Designing a nanobody against a Paracoccus RelE/ParE family toxin

The starting design is a 120-residue nanobody that sits across the helices of a type II toxin-antitoxin system RelE/ParE family toxin from Paracoccus. Every structure and binding effect described here comes from computation, and none has been measured in a laboratory.

Target: MGHILSEPAEEDYLQLYIEGVALFGRRQAEAYLDRLDRVLDLIGDNPLLGAVRGHLPGAPRSHLAGSHVILWDVAPDGTAFILRIRHQREDWQG

Starting nanobody: EVQLVESGGGLVQAGGSLRLSCAASGFTDNRYVTTWYRQAPGKEREWVAAITSSGGAYYADSVKGRFTISRDNSKNTVYLQMNSLKPEDTAVYYCNVVRFSGGRFIEDYWGQGTQVTVSS

Predicted structure:
């Protein structure tokens, strides 16, 4: 139970903060991250949640968080291993 | 206990270069973002550039191509190399560090600022 961010997902998270600050200022960026964190918690509590993306390598699960899509695998112990956090209008399917 | 010290500011002619440093002390290994902001007299603080603890860098459009942010983890220092400086780059430059753990915001820190003045 719970979630762990992969190294790429950690970098995605930090870049999201940077972009949010640059575009909207710190308060809005922090509020967006709070909402993202709550979705990450939901996924950690319900790792079988979300749509399986069978067309992507490894068939990861996905769920929306605001304008972003969270991709994860479920580890053998039930942990949600967060693979990526990508903007939903980005070409992240390649 | 955590302190950030900016240095490298000064007076430079338009077209010149400066390298700012943000030296950090008292940090433990964590995920963090270092951001340079600047504030000119009578204006709001402006976001300039940021770098992640893993080295991912991002720039405001107004400085892209002229400024480069980098880090030296052995010295726990972030640099802002400012080239092709213009009078409108004149400001006090502030270093900010935001720390995260488990994907969550923990706390942030600010330096005292360093003055950059670009004369024509």
């Amino acid at each position: 139970m719970g979630h762990i961010l992969s190294e790429p997902a950690e970098e995605d998270y930090l870049q999201l903060y940077i972009e949010g600050v640059a575009l909207f200022g710190r308060r809005q960026a922090e509020a967006y991250l709070d909402r993202l964190d709550r979705v990450l918690d939901l996924i950690g509590d319900n790792p079988l949640l979300g749509a399986v993306r069978g067309h992507l390598p490894g068939a990861p699960r996905s769920h929306l968080a605001g304008s972003h899509v969270i991709l994860w695998d479920v580890a053998p112990d039930g942990t949600a291993f967060i693979l990526r956090i990508r903007h939903q209008r980005e070409d992240w399917q390649g | 206990e955590v302190q950030l010290v900016e240095s490298g500011g000064g007076l430079v002619q338009a077209g010149g270069s400066l390298r700012l440093s943000c030296a950090a002390s008292g940090f433990t290994d964590n995920r963090y973002v270092t951001t340079w902001y600047r504030q000119a007299p009578g204006k709001e603080r402006e976001w300039v550039a940021a770098i992640t603890s893993s080295g991912g860098a991002y720039y405001a459009d107004s400085v892209k191509g002229r400024f480069t942010i980098s880090r030296d983890n052995s010295k726990n220092t972030v640099y802002l190399q400012m080239n092709s400086l213009k009078p409108e780059d004149t400001a006090v430059y502030y270093c900010n560090v935001v720390r995260f753990s488990g994907g969550r915001f923990i706390e942030d820190y600010w330096g005292q600022g360093t003055q950059v003045t670009v004369s024509s």

Residues are numbered sequentially along each chain, not by an antibody scheme. The binder's V33, W47, A50, V98 and F100 cover a hydrophobic patch formed by the target's Y13, L14, Y17, I18, V21 and A22. Around it, the binder's R31, R104 and D108 form salt bridges with the target's E10, D41 and R26, respectively.

What does Y58→E do? This CDR2 tyrosine rests against the target's I18 and E19.

Prediction: The mutation is expected to enhance affinity and is carried forward. E58 touches the same residues, while the binder's T52 gains contact with target I18, and its S54 with target E11. The glutamate lies near the like charge of E19, so the benefit may come from CDR2 settling differently.

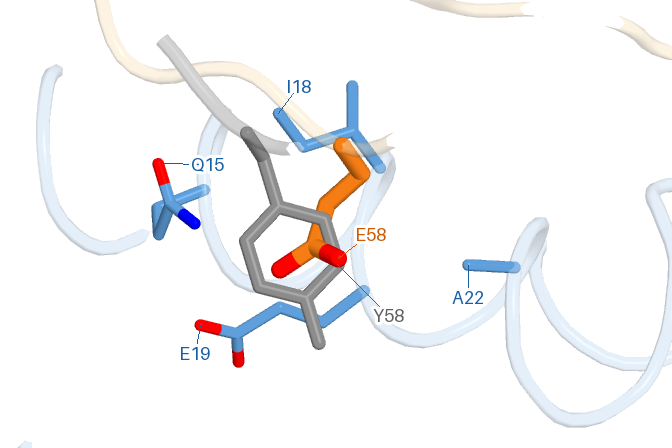
Y58→E beside target Q15, I18, E19 and A22, with the old side chain gray, the new one orange and target residues blue. Here and below, any dashes link polar atoms that lie close in one sampled model; only those that persist from model to model count as bonds in the text.

What happens with S54→G/G102→T? S54 in CDR2 packs against the target's E11, and G102 in CDR3 grazes its H3 and L5.

Prediction: The predicted effect is positive, and both mutations are kept. The backbones of binder G54 and G56 now hydrogen-bond to E11, while T102 finds no stable partner. Glycine's flexibility may help the loop approach the carboxylate, but neither mutation can be credited separately.

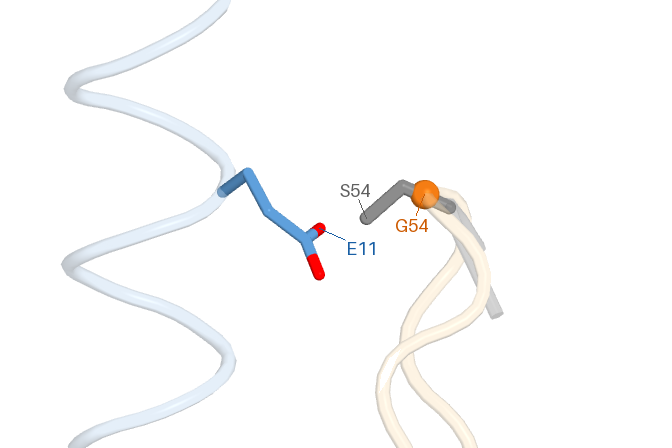
S54→G with target E11.

Does side-chain length matter in D108→E? This CDR3 aspartate forms a salt bridge with the target's R26.

Prediction: Predicted affinity is essentially unchanged, and D108 stays. Glutamate makes the same bridge, suggesting that either acid can reach the arginine.

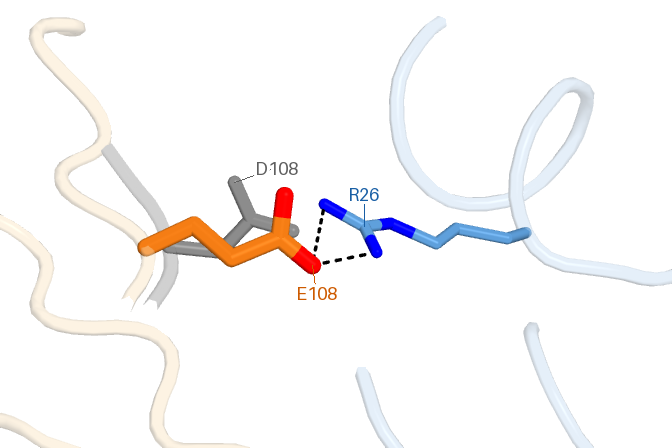
D108→E with target R26.

What about E58→Y in this background? The binder's E58 now hydrogen-bonds to target Q15 as well as touching I18 and E19.

Prediction: Restoring tyrosine is expected to reduce affinity, so E58 remains. Y58 keeps the hydrogen bond and packs on Q15 and I18, but leaves E19. Relieving the like-charge contact brings no net benefit, perhaps because the ring fits this spot less well.

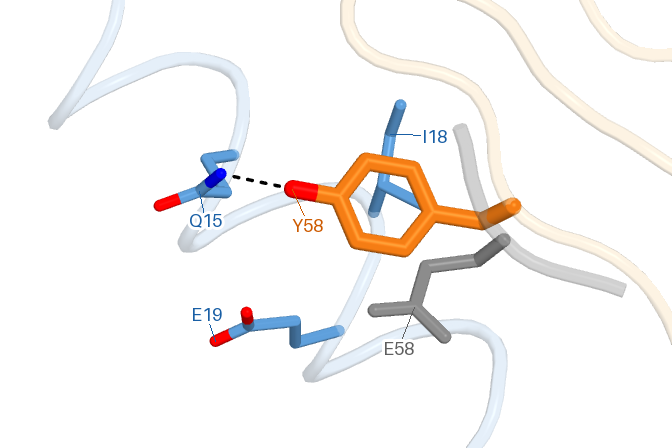
E58→Y with target Q15, I18 and E19.

How does E58→Y/F105→R compare? E58 meets the target's Q15, I18 and E19, whereas F105 in CDR3 has no lasting contact.

Prediction: The predicted effect is negative, and the pair is dropped. R105 forms a salt bridge with target E30, but Y58 again leaves E19, and binder G54 loses its bond to target E11. Tyrosine was unfavorable alone, so it may account for the decline.

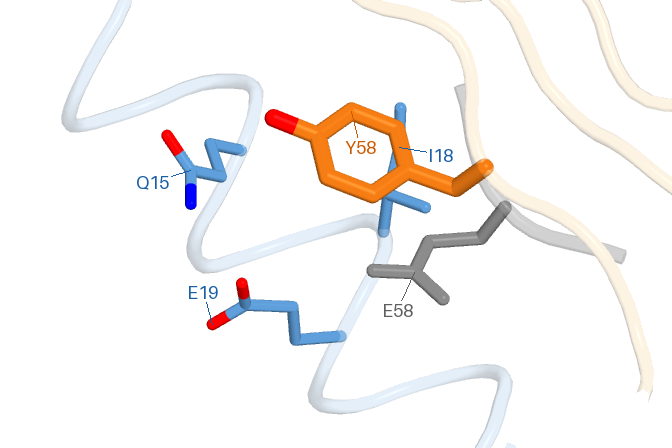
E58→Y, from the double mutant, with target Q15, I18 and E19.

What follows from T102→N? The binder's threonine has no consistent hold on the target.

Prediction: Asparagine is expected to enhance affinity, and this becomes the best design so far. N102 hydrogen-bonds to the backbone of H3 and L5 in a target strand. Binder R31 also gains a salt bridge with target E7, though G56 gives up its bond to target E11. An amide can both donate and accept hydrogen bonds, which probably suits the exposed strand backbone.

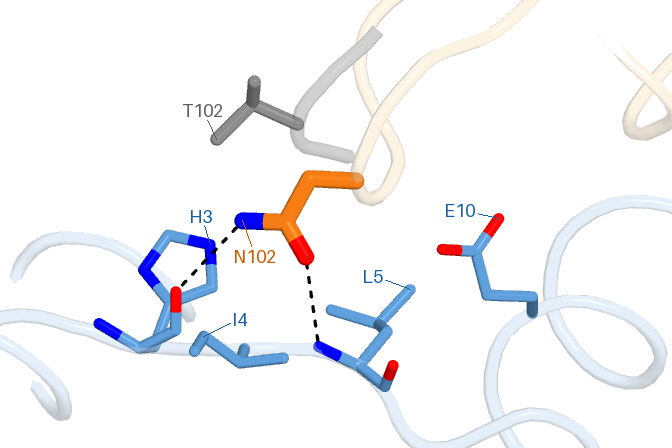
T102→N with target H3, I4, L5 and E10.

What does F105→R do alone? The binder's F105 now brushes the target's R26 and E30.

Prediction: Little change in affinity is expected, and F105 is retained. R105 packs on target E30, hydrogen-bonds to its backbone and forms a salt bridge with target D34. Meanwhile, binder V98 and F100 lose contact with target Y17 and L33, respectively, so polar gains may be offset by lost packing.

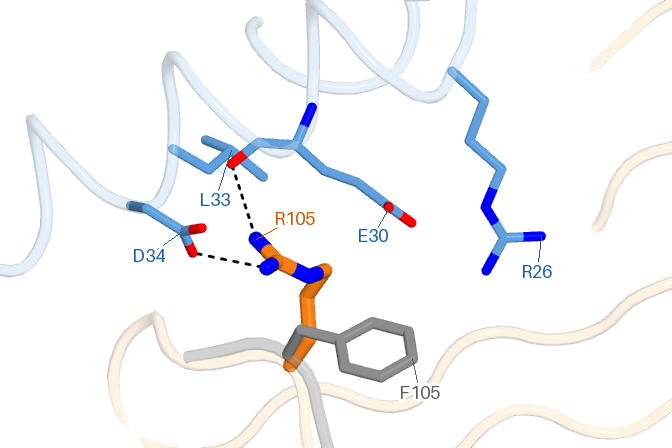
F105→R with target R26, E30, L33 and D34.

What comes of Y32→D/T52→I? Y32 in CDR1 only skims the target's L14, while T52 hydrogen-bonds to its E11 and packs on L14 and I18.

Prediction: Together they are expected to reduce affinity, and neither is kept. D32 remains peripheral. I52 packs on L14, Q15 and I18 but has no hydroxyl for E11, which bonds to binder S53 instead. Binder V98 also leaves target Y17. The lost hydroxyl or the new acid near an acidic surface could be responsible.

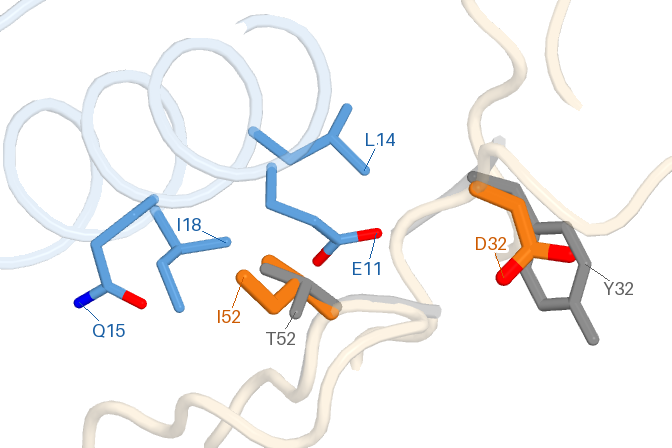
T52→I and Y32→D with target E11, L14, Q15 and I18.

How does N102→H fare? The binder's asparagine bonds to the backbone of target H3 and L5.

Prediction: The predicted effect is negative, so N102 stays. H102 makes no stable contact, and binder R31 and V98 lose target E7 and Y17, respectively. Histidine can form hydrogen bonds, but its ring probably presents them in an unsuitable geometry.

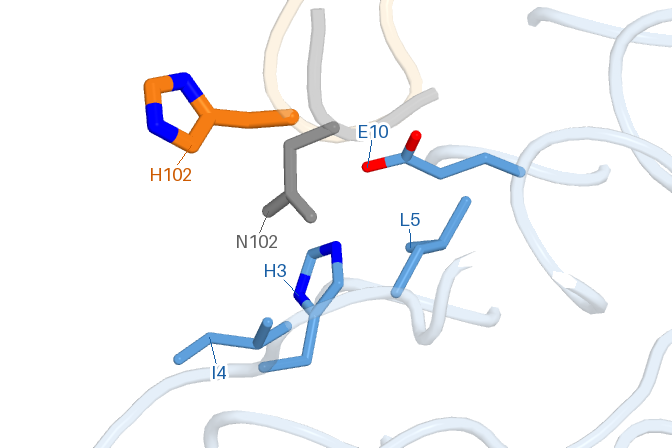
N102→H with target H3, I4, L5 and E10.

And N102→L? It replaces the same amide, which holds the target's strand, with a hydrocarbon of similar size.

Prediction: Leucine is expected to reduce affinity and is set aside. L102 does not engage the target, and binder G103 loses its backbone bond to target Y13. Binder V98 leaves target Y17, although G56 regains target E11. With threonine and histidine also less favored, this position seems to need asparagine's combination of shape and polarity.

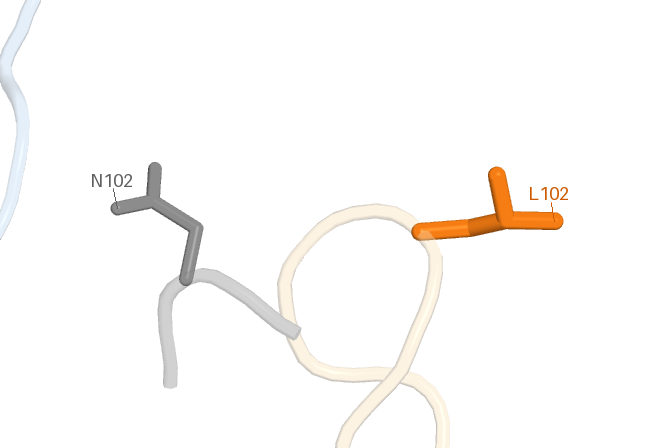
N102→L, with the old binder laid onto the new pose and no target residue near enough to draw.

What is the effect of R31→Q? This CDR1 arginine forms salt bridges with the target's E7 and E10 and packs on E10.

Prediction: Modelled affinity is about the same, and R31 stays. Q31 packs on E10 and hydrogen-bonds to it, suggesting that a neutral polar group can stand in for the charge.

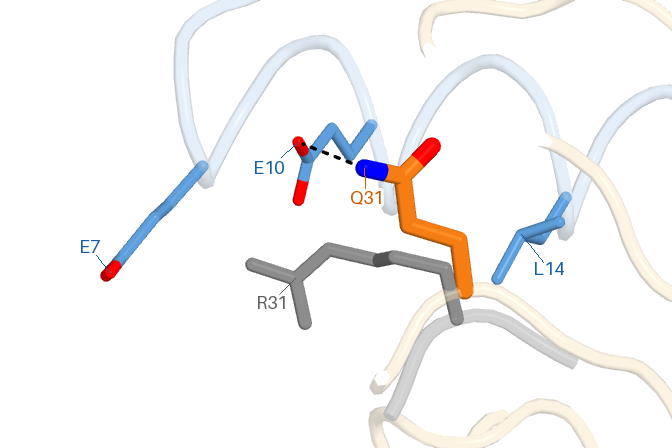
R31→Q with target E7, E10 and L14.

What about V33→M? The binder's valine nestles among target L14, Y17 and I18.

Prediction: This is expected to reduce affinity, so valine is kept. M33 touches Y17 and I18 but loses L14. Binder R31 loses its bridge to target E7 and its packing on E10, and V98 leaves Y17. The longer side chain probably disturbs a snug fit.

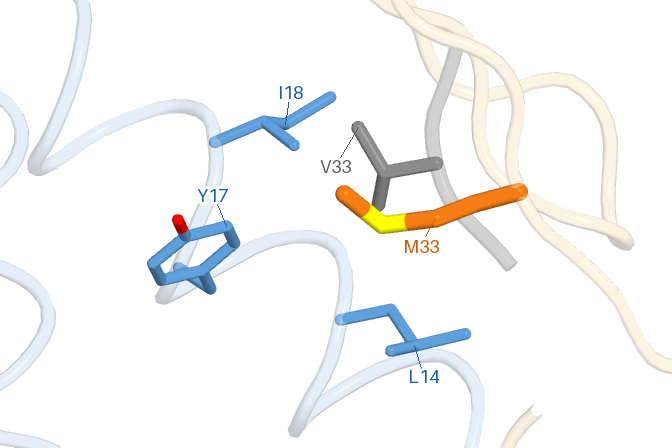
V33→M with target L14, Y17 and I18.

Where does E58→D/F100→K lead? E58 meets the target's Q15, I18 and E19, and F100 in CDR3 lies against its Y13, L14, Y17 and L33.

Prediction: The pair has a negative predicted effect and is not adopted. The shorter D58 only grazes target I18 and A22. K100 forms a salt bridge with target E10 and retains Y13 and L14, but loses Y17 and L33. Binder F105 moves onto Y13 and L14, while N102 releases the strand. Either the shortened acid or the loss of the aromatic ring could explain the result.

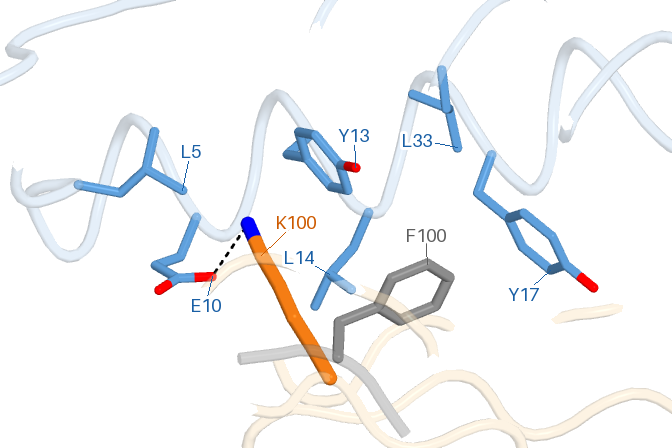
F100→K with target L5, E10, Y13, L14, Y17 and L33.

What does G55→D change? This CDR2 glycine makes only glancing contact with the target's E11.

Prediction: The predicted effect is neutral, and G55 remains. D55 also hardly meets E11, probably leaving its charge in solvent. Binder T52 gains packing on E11 and R31 loses target E7, with no apparent net consequence.

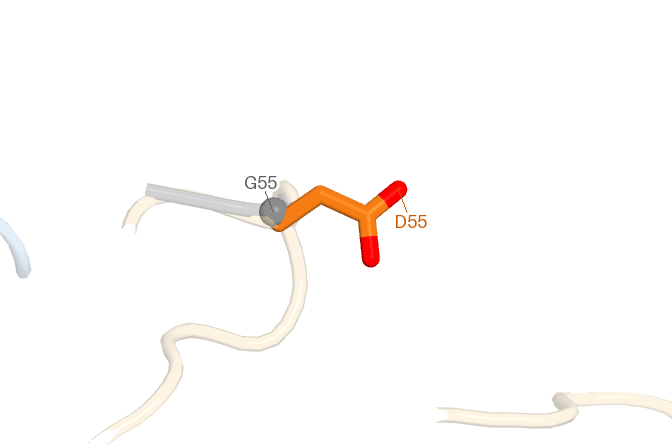
G55→D, with no target residue near enough to draw.

How about S53→N/G56→D? The binder's S53 lightly touches target L14, and its G56 skims E11, Q15 and I18.

Prediction: These mutations are expected to reduce affinity and are left behind. N53 remains marginal, while D56 packs on Q15 and brings its negative charge close to E11. Repulsion is a plausible cause, though neither mutation is tested alone.

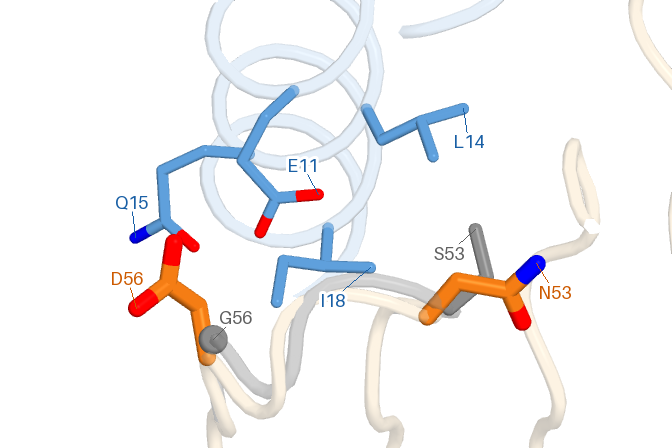
G56→D and S53→N with target E11, L14, Q15 and I18.

What results from R31→N/E58→L? R31 pairs with the target's E7 and E10, while E58 bonds to its Q15 and packs on I18 and E19.

Prediction: No clear change in affinity is expected, so the best design so far stands. N31 hydrogen-bonds to E10 and packs on E10 and target L14. L58 loses the Q15 bond but still touches both I18 and E19. That packing may matter more than charge at position 58, although the two mutations could mask each other.

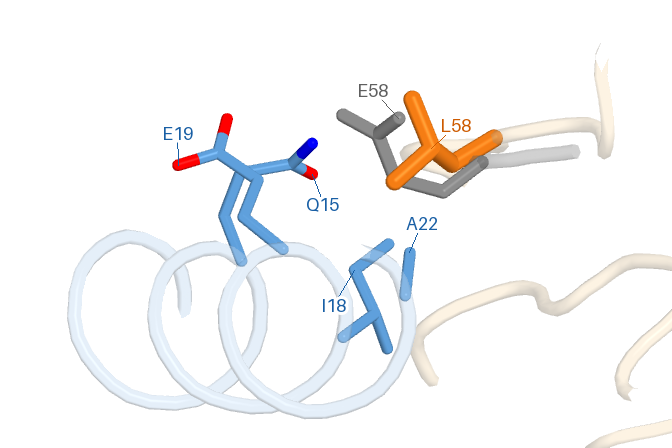
E58→L with target Q15, I18, E19 and A22.

The best design overall carries S54→G/Y58→E/G102→N. It is predicted to bind far better than the starting design, and its interface is modelled with confidence.

Final nanobody: EVQLVESGGGLVQAGGSLRLSCAASGFTDNRYVTTWYRQAPGKEREWVAAITSGGGAEYADSVKGRFTISRDNSKNTVYLQMNSLKPEDTAVYYCNVVRFSNGRFIEDYWGQGTQVTVSS

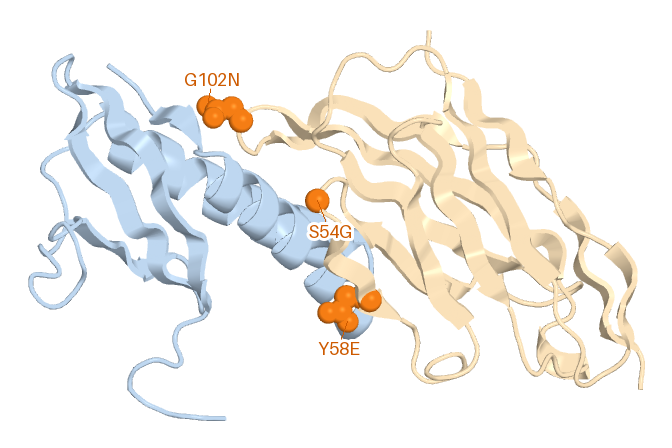
The whole final complex, with the target pale blue, the binder pale orange and side chains that differ from the start as orange spheres.

The predictions favor a binder that covers the target's hydrophobic patch closely, with compact V33 and aromatic F100 supported by W47, A50 and V98. Around that core, they favor asparagine at binder position 102 for the target's strand backbone, and T52 and G54 for target E11, though those CDR2 residues are never varied alone. Position 58 does better with glutamate than tyrosine, and leucine may also serve. Position 31 accepts arginine or glutamine facing target E10, and position 108 accepts either acid facing R26. Binder R104 supplies a positive partner for target D41, but alternatives are untested.

The predictions argue against methionine at binder position 33 and against threonine, histidine or leucine at 102. Less certainly, they disfavor isoleucine at 52, lysine at 100 and aspartate at 56 or 58. An added salt bridge, as at position 105, need not improve predicted affinity when packing is lost elsewhere.